The target is an ankyrin repeat domain-containing protein from Alphaproteobacteria. Its site is a patch of helices and loops, and the binder is an antibody Fv.

Target sequence: MLSLEDRRWNQLQDAYGRAANVPGLLRELRSATSPKKGYQDEPWYSLWSSLCHQGDVYTASYAAVPRIVKIAADTRTPIDFSFFQLPAAIEVARRTGRGPEIPTECADDYHRALASLGEAVSLHRNDTWDQSMLLSAMAAQAVAKGHIDVAEAILNLDSDLITKINRLEFN

Starting Fv: VH: QVQLVQSGAEVKKPGASVKVSCKASGYTFTLYDMHWVRQAPGQGLEWMGYIATRKDYQKYNEKFKGKATMTSDTSASTAYMELSSLRSDDTAVYYCARSNILGGRLDYWGQGTTVTVSS VL: DIVMTQSPSTLSASVGDRVTITCKASQSISYFVAWYQQKPGKAPKLLISDAFILASGVPSRFSGSGSGTEFTLTISSLQPDDFATYFCQQGRNGKFTFGQGTKLEIK

Structure prediction before any mutation:
């Protein structure tokens, strides 16, 4: 996987152009001391904004996924739901035509990271999970198993939609 | 309460420029994208593009590239949209509207700014 | 670009009628559909997000349904305040597109 010190990050694209700032965001993520609320707090706001903006994904998105998954797997304390949600969202976006082809040098590491999402989820199985974490972990597992339509459906769920689904009546 | 307050109506001659403002309040300006939507008289809604206010980055509908220029001033929580080389078919109401960065919907709208282009 | 095609363009109805407005997307957009109501001289107002979810303060006579490529807005019992133009909208690919609108007129 691409080292965070590799100057080739400058040759990858994010939502705003060259992905020169993405390694710094990933370093900040690795040294975070407590869970954050997804896209509302840094570094997650900038990671979401740069890697999955308005649902579009970029070559830097694919390079970042192995790093995000590794940080999730290496962290022994509870983690933010975006550790699972962002990789799942990136793969769903890729599979639905919302991003470029994966660069050759990133492809093997990207696919290995997706395949390992289930293990990363299992390493956190004993954490207390709120609904956001549960849905994100389920979407990540669906991606790891190649069920992209299921992953997409799960990523669209929230409390309001779940409540409406649970109140549907079939006559 | 989230509010988007737009600048007042403008009457312009062909060839002039106009700059519409949209002042936001009641939320953190840099956590949301600001969109611009056009409605010509008697017509439907037409998306013009958005500005990602945290990065001062714009995505334009191709139809409006070179015609519209979107900017923002984060210290004033204000978005701007400028139209250049005005023509009579630029006569419309122009709305600003907010979305989150994940996409999907425009949850709050400004009151609209009428731009009239006539000789 | 994802094209949103609304039908009908104009709908005449009476108070108390059940009305249905349809919106078709040119490709799948999952649940990422919003519906807006616009009264003359006013800004559009969000009615429904995520195909199903009523915005705050929207009366329960409004409902949304659909997924994939076909979506509906239904008003179960039309009230005088509901005579307006209705728009569907998608924004899944970072390019927002609107249906052409449905003008709901009193019969």
């Amino acid at each position: 996987m691409l080292s965070l010190e590799d100057r080739r990050w400058n040759q990858l694209q994010d939502a705003y152009g060259r992905a020169a700032n993405v390694p710094g965001l990933l370093r900040e993520l690795r040294s975070a001391t407590s869970p954050k609320k997804g896209y509302q707090d840094e570094p997650w706001y900038s990671l979401w904004s740069s890697l999955c903006h308005q649902g579009d994904v970029y070559t830097a998105s694919y390079a970042a996924v192995p790093r995000i998954v590794k940080i999730a797997a290496d962290t022994r304390t509870p983690i933010d739901f975006s550790f699972f949600q962002l990789p799942a969202a990136i793969e769903v976006a890729r599979r639905t035509g919302r991003g470029p082809e994966i660069p050759t040098e990133c492809a093997d590491d990207y696919h290995r990271a997706l395949a390992s999402l289930g293990e990363a989820v299992s390493l956190h199985r004993n954490d207390t999970w709120d609904q956001s974490m549960l849905l994100s972990a389920m979407a990540a597992q669906a991606v790891a198993k190649g069920h992209i339509d299921v992953a997409e459906a799960i990523l669209n769920l929230d409390s309001d939609l779940i409540t409406k689904i649970n109140r549907l009546e079939f006559n | 309460q989230v509010q988007l307050v737009q600048s007042g109506a403008e009457v312009k001659k062909p060839g002039a420029s106009v700059k519409v403002s949209c002042k936001a309040s009641g939320y953190t300006f840099t956590l949301y994208d600001m969109h611009w939507v056009r409605q010509a008289p008697g017509q439907g809604l037409e998306w013009m593009g958005y500005i990602a206010t945290r990065k001062d980055y714009q995505k334009y509908n191709e139809k409006f590239k070179g015609k519209a220029t979107m900017t923002s001033d984060t210290s004033a929580s204000t978005a701007y949209m400028e139209l250049s080389s005005l023509r009579s078919d630029d006569t419309a109401v122009y709305y600003c509207a907010r979305s989150n960065i994940l996409g999907g919907r425009l949850d709050y709208w400004g009151q609209g700014t009428t731009v009239t282009v006539s000789s | 670009d994802i094209v949103m095609t609304q039908s009908p363009s104009t709908l005449s109805a009476s108070v108390g009628d059940r009305v249905t407005i349809t919106c078709k997307a040119s490709q799948s957009i999952s649940y990422f559909v919003a519906w807006y109501q616009q009264k003359p001289g006013k800004a559009p107002k969000l009615l429904i997000s995520d195909a199903f979810i009523l915005a705050s303060g929207v009366p329960s006579r409004f409902s949304g349904s659909g997924s994939g490529t076909e979506f509906t807005l239904t008003i179960s019992s039309l009230q005088p305040d509901d005579f307006a133009t209705y728009f569907c909208q998608q924004g899944r690919n970072g390019k927002f597109t609107f249906g052409q609108g449905t003008k709901l007129e009193i019969k």

Numbering runs sequentially along each chain. VH faces target Y16 and the stretch from Y39 to D56, while VL reaches target T96, R98 and the helical surface around E152 and N156. The structures are models, so every effect on binding described here is a prediction rather than a measurement.

## Mutant 1: CDR-H1

VH L31W with VH D33T scores far below the starting design, which remains the running best. VH L31 originally lies against target Y45, and VH D33 hydrogen-bonds to target H53 and Q54. Tryptophan may be too bulky, or threonine may be a poor substitute for the carboxylate, but the mutant has no reliable pose in which to check either idea.

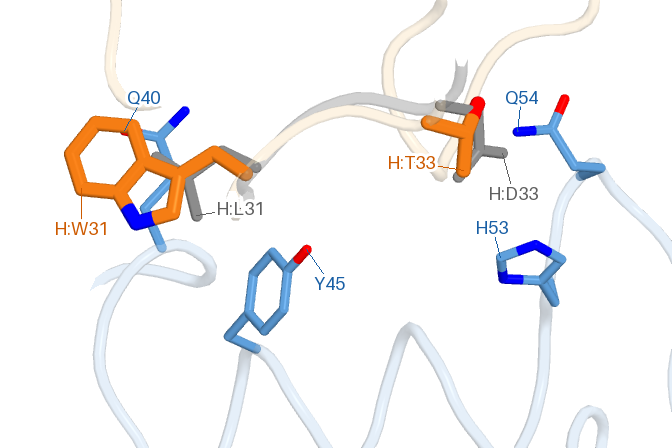
VH L31W and D33T near target Q40, Y45, H53 and Q54, with old side chains gray, new ones orange and target residues blue. Only one of the repeated predictions is pictured each time, with dashes for its possible hydrogen bonds; some don't hold up in repeat predictions, and the text doesn't count them.

## Mutant 2: CDR-H3 and CDR-L2

With VH I101S and VL I53V, predicted binding is far weaker, and both are dropped. VH I101 nestles among target Y39, Y45, S49 and H53 and pairs its backbone with that of Q54, while VL I53 touches target L161. The new contacts are uncertain. A small polar serine would plausibly leave that aromatic surface poorly covered, although the valine may contribute.

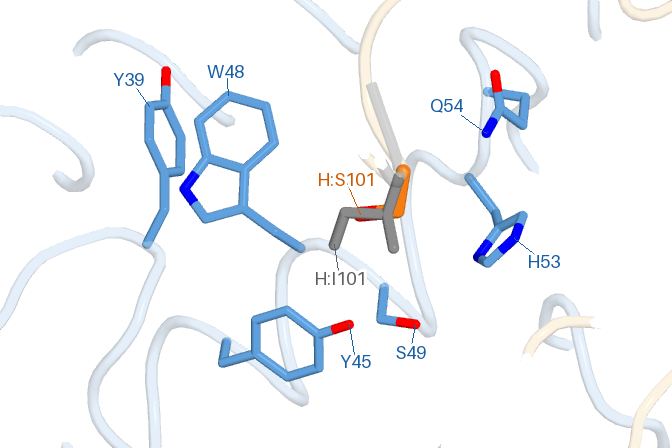
VH I101S among target Y39, Y45, W48, S49, H53 and Q54.

## Mutant 3: CDR-H3 and CDR-L1

The combination of VH S99N, VH G103Y and VL F32Y scores above the start and becomes the running best. VH N99 keeps serine's hydrogen bond to target Q54, which VH Y103, like the glycine, only grazes. VL residue 32 shifts from target N156 to R98, where an aromatic ring suits the flat guanidinium group.

Nearby, VL Y31 gains a hydrogen bond to target E152, and VL R92 gains one to the backbone of target G97. CDR-H2 gives up some contacts, including the salt bridge from VH K59 to target D56. The interface has resettled, and no single substitution can take the credit.

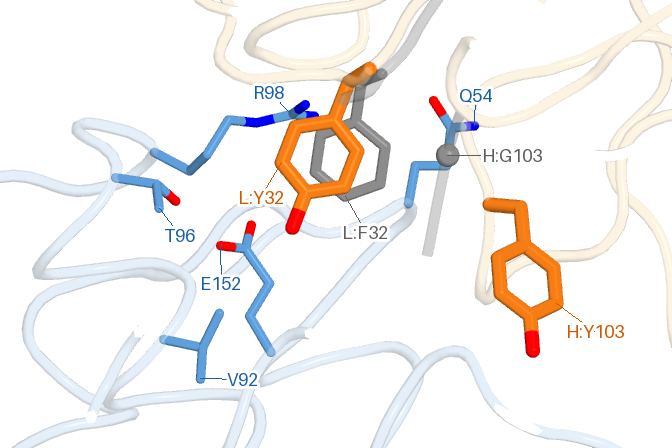
VL F32Y and VH G103Y near target Q54, T96, R98 and E152, with the old binder laid onto the new pose.

## Mutant 4: CDR-L1 and CDR-L3

VL Y31R plus VL G94Y weakens predicted binding, so mutant 3 stands. VL Y31 both packs against and hydrogen-bonds to target E152 and N156, whereas arginine merely brushes N156 and forms no salt bridge with the glutamate. The backbone hydrogen bonds from VL residues 93 and 94 to target D56 also disappear. Either loss could account for the drop.

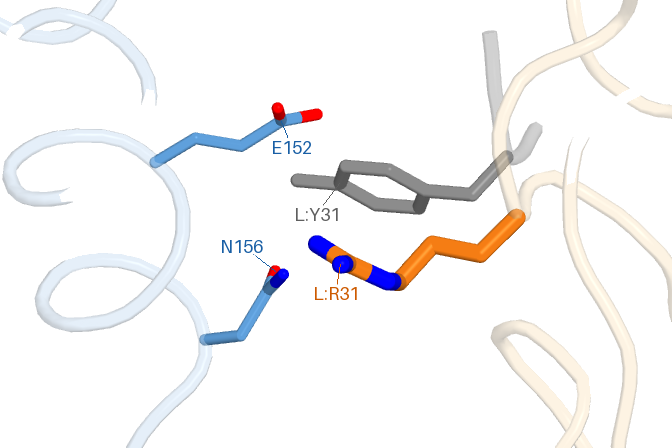
VL Y31R beside target E152 and N156.

## Mutant 5: CDR-H3 and CDR-L3

VH N99H and VL N93Y together score level with the running best and are not kept. The histidine rests against target Q54 instead of hydrogen-bonding to it. The tyrosine retains the backbone bond to target D56, packs against that residue and hydrogen-bonds to the backbone of target G99. Meanwhile VH I101 loses its packing with target W48 and S49, so gains and losses may cancel.

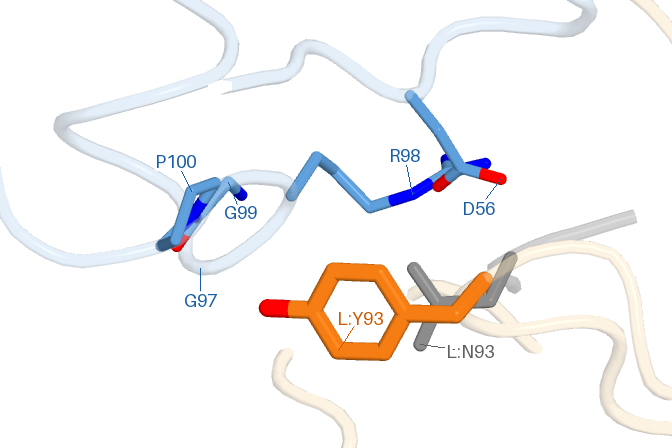
VL N93Y with target D56 and the loop from G97 to P100.

## Mutant 6: CDR-H3 and CDR-L1

For VH I101H with VL Y31N, predicted binding is weaker, and neither goes forward. Histidine reproduces isoleucine's contacts with target Y45, W48, S49 and Q54, though it is more polar. The shorter asparagine hardly reaches target E152 and N156. That is the visible loss, and it echoes mutant 4, but a cost from the histidine cannot be excluded.

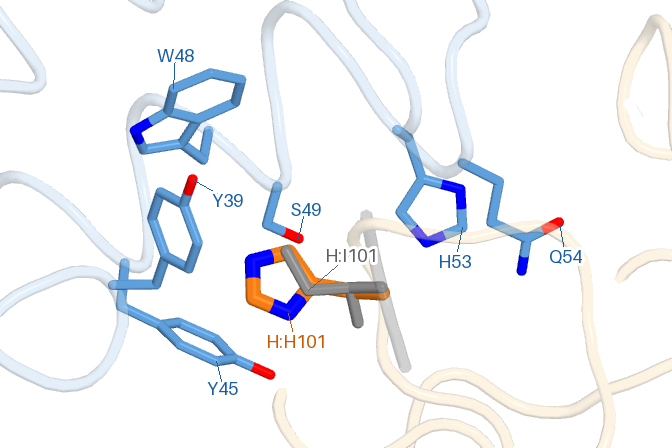
VH I101H among target Y45, W48, S49 and Q54.

## Mutant 7: CDR-H1 and CDR-H3

The mutant carrying VH D33T, N100S and G104Q scores far below the running best and is discarded. Threonine loses aspartate's hydrogen bonds to target H53 and Q54, while VH residue 100 stays marginal. The glutamine adds hydrogen bonds to target R98 and the Q54 backbone, and VH Y50 gains one to target H53. These additions do not compensate. Since mutant 1 also carries D33T, I suspect the missing aspartate.

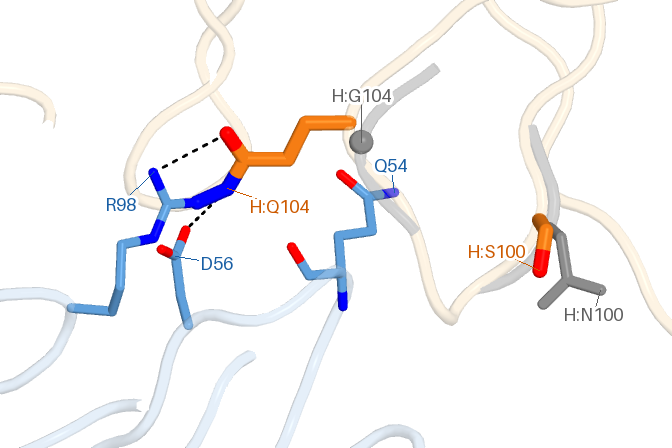
VH G104Q and N100S near target Q54, D56 and R98.

## Mutant 8: CDR-H1 and CDR-L1

VH T30S with VL S30L leaves predicted binding essentially unchanged, and the running best stays. The backbone hydrogen bond to target Y45 passes from VH residue 30 to VH L31. On VL, leucine trades serine's hydrogen bond to target E152 for packing against T96. Both look like even exchanges.

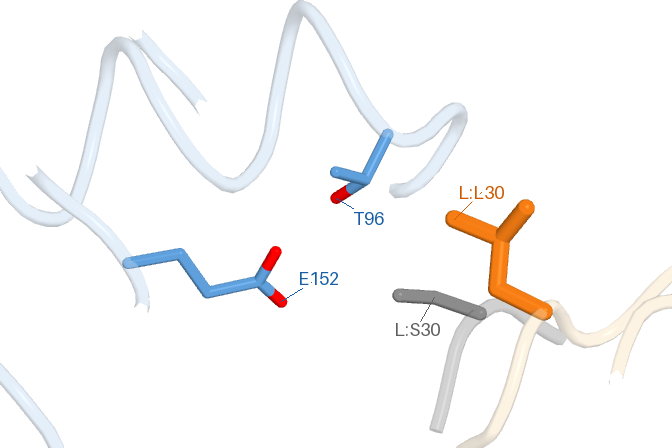
VL S30L beside target T96 and E152.

## Mutant 9: CDR-H1 and CDR-H3

Combining VH T30F, L31M and I101S makes predicted binding much weaker, and none is retained. In the running best these positions converge on target Y45, with VH L31 also touching target Q40 and VH I101 covering target W48 and S49. The mutant cannot be placed with confidence. I101S again accompanies a large drop, though the CDR-H1 substitutions could disturb the same patch.

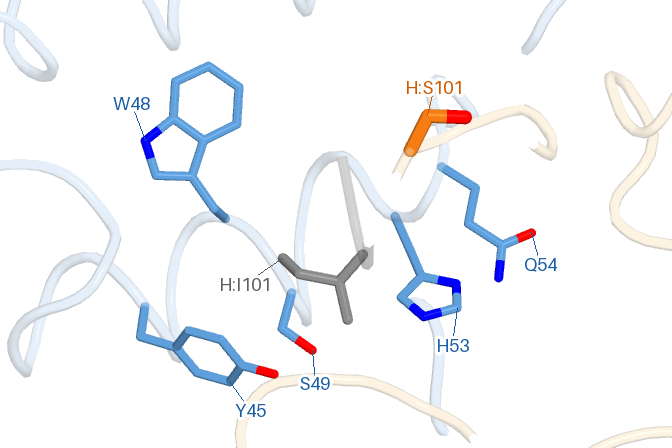
VH I101S near target Y45, W48, S49, H53 and Q54, with the mutant laid onto the earlier design's pose.

## Mutant 10: CDR-H1, CDR-H3 and CDR-L3

VH D33N, VH I101L and VL N93W score far below the running best and are set aside. The original residues engage target H53 and Q54, the Y45 to S49 patch, and D56, respectively, but no dependable pose shows what replaces those contacts. The VH substitutions look conservative, yet one removes a charge and the other moves a side-chain branch. Either, or the bulky tryptophan, could be responsible.

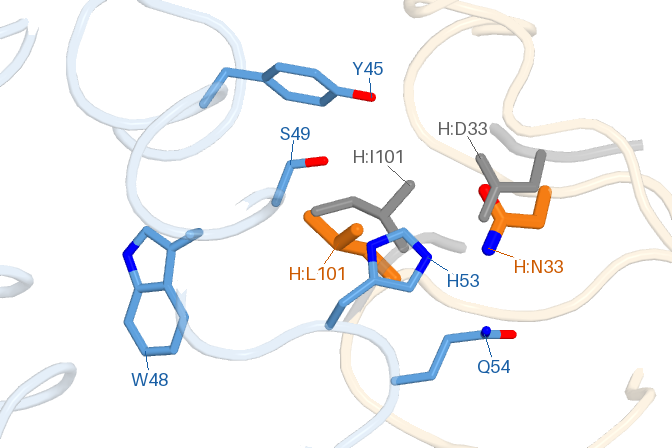
VH I101L and D33N with target Y45, W48, S49, H53 and Q54.

## Mutant 11: CDR-H2 and CDR-L3

Pairing VH R54M with VL G91I gives weaker predicted binding, so the running best holds. Methionine still lies against target Y45 but cannot make arginine's salt bridge to E42. VL residue 91, previously peripheral, gains a backbone hydrogen bond to target R98. The lost charge pair is the simplest explanation, though it is not tested alone.

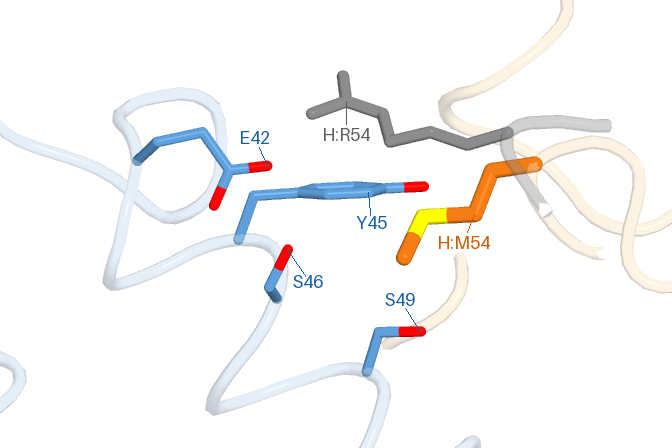
VH R54M near target E42, Y45, S46 and S49.

## Mutant 12: CDR-H1 and CDR-L3

With VH Y32V and VL G94L, the design scores far below the running best and is not kept. VH Y32 only skims target Y45, and the VL G94 backbone hydrogen-bonds to target D56. The mutant's placement is too uncertain to read. Glycine may permit a backbone shape that leucine and tyrosine disfavor, or VH Y32 may support its own loop.

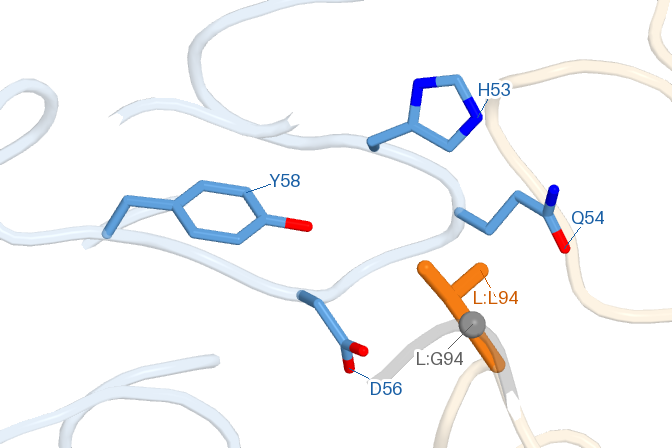
VL G94L near target H53, Q54, D56 and Y58.

## Mutant 13: CDR-L1 and CDR-L3

VL Y31H with VL N93R strengthens predicted binding, and this mutant replaces mutant 3 as the running best. Histidine gives up tyrosine's packing and its bond to target N156 but, unlike arginine or asparagine here, keeps the hydrogen bond to E152. VL R93 retains the backbone bond to target D56 without forming a salt bridge.

The added contacts lie elsewhere: VL Y32 packs against and hydrogen-bonds to target T96, and VH L102 pairs backbones with target G55. The benefit may therefore come from how the loops sit.

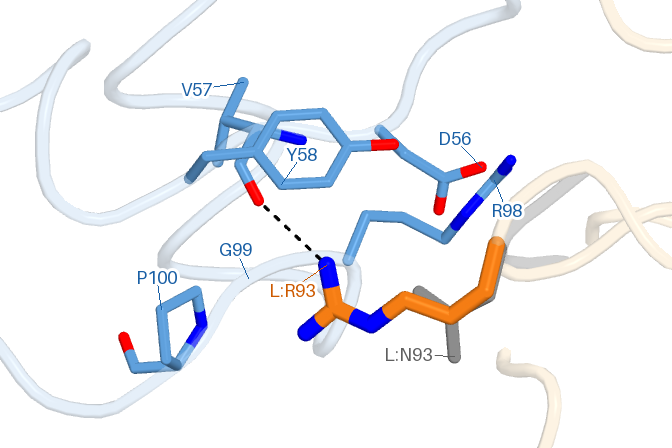
VL N93R with target D56, V57, Y58, R98, G99 and P100.

## Mutant 14: CDR-H2, CDR-L1 and CDR-L3

VH K55V, VL Y32H and VL R93N score about the same as mutant 13, which stays the running best. Valine touches target Y16 as lysine does. Histidine remains against target R98 but loses tyrosine's hydrogen bonds to T96 and E152, while VL H31 gains packing against target E152. The backbone bond to target D56 survives the reversion to asparagine, suggesting that VL residue 93 need not be arginine.

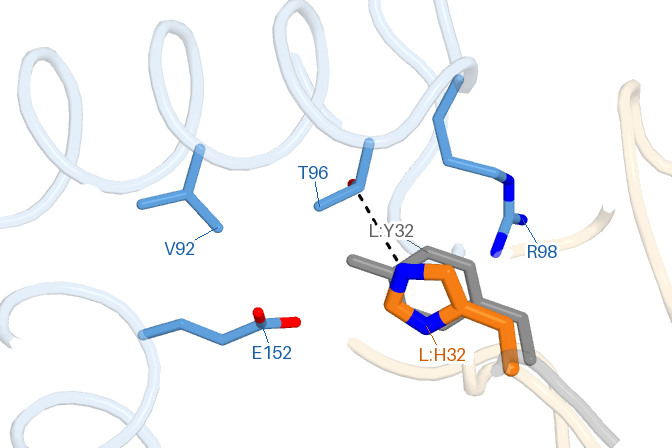
VL Y32H among target V92, T96, R98 and E152.

## Mutant 15: CDR-H3 and CDR-L3

With VH N100F and VL R92M, predicted binding is stronger, and both join the running best. The asparagine has no consistent target contact, whereas phenylalanine lies against target Y39. Methionine loses arginine's hydrogen bond to the target G97 backbone but packs along R98 without bringing a like charge near it. Added aromatic contact and reduced repulsion are both plausible causes, and they are not separated here.

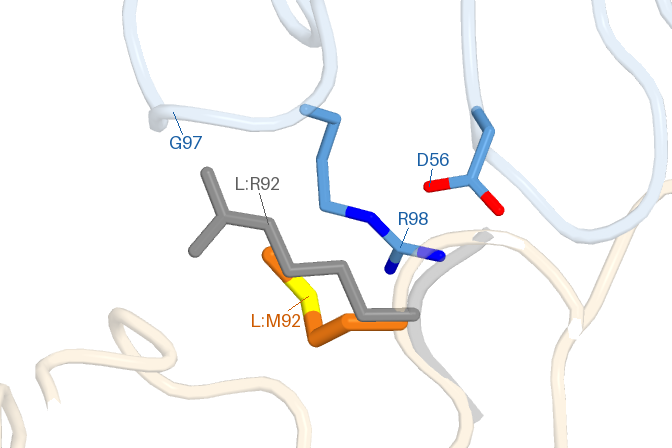
VL R92M beside target D56, G97 and R98.

## The overall best and what the target favors

Mutant 15 is the overall best, scoring far above the start with a confidently modeled interface. It carries VH S99N, N100F and G103Y, and VL Y31H, F32Y, R92M and N93R.

Final Fv: VH: QVQLVQSGAEVKKPGASVKVSCKASGYTFTLYDMHWVRQAPGQGLEWMGYIATRKDYQKYNEKFKGKATMTSDTSASTAYMELSSLRSDDTAVYYCARNFILYGRLDYWGQGTTVTVSS VL: DIVMTQSPSTLSASVGDRVTITCKASQSISHYVAWYQQKPGKAPKLLISDAFILASGVPSRFSGSGSGTEFTLTISSLQPDDFATYFCQQGMRGKFTFGQGTKLEIK

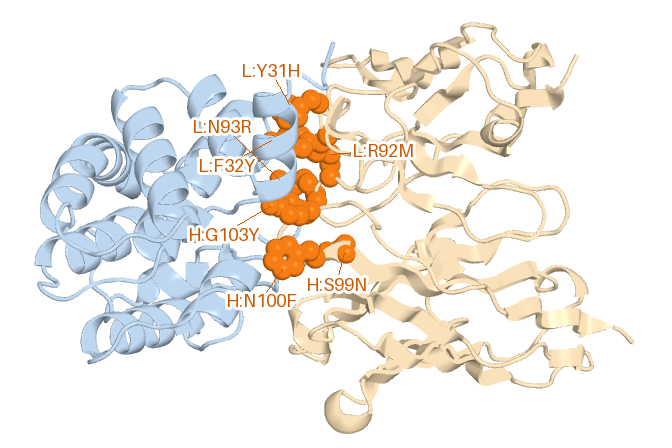
The whole final complex, with the target pale blue, the binder pale orange and side chains that differ from the start as orange spheres.

Because substitutions come in groups, the preferences of single positions are inferences. On VH, the predictions favor hydrophobic cover for target Y39, Y45 and W48, supplied by L31, F100, I101 and L102 of the binder. They also favor polar partners alongside it: VH D33 for target H53 and Q54, VH N99 for target Q54, and a positive VH R54 for target E42.

On VL, they favor a ring at position 31 that hydrogen-bonds to target E152, an aromatic at 32 and an uncharged side chain at 92 against target R98, and a backbone at 93 and G94 that reaches target D56. Position 30 of either chain, VH 55 and VL 93 appear more tolerant.

The predictions argue against replacing VH D33 or I101, even conservatively, removing the charge of VH R54, or enlarging VL G94. Every mutant that does so scores below its running best, even when it gains contacts elsewhere.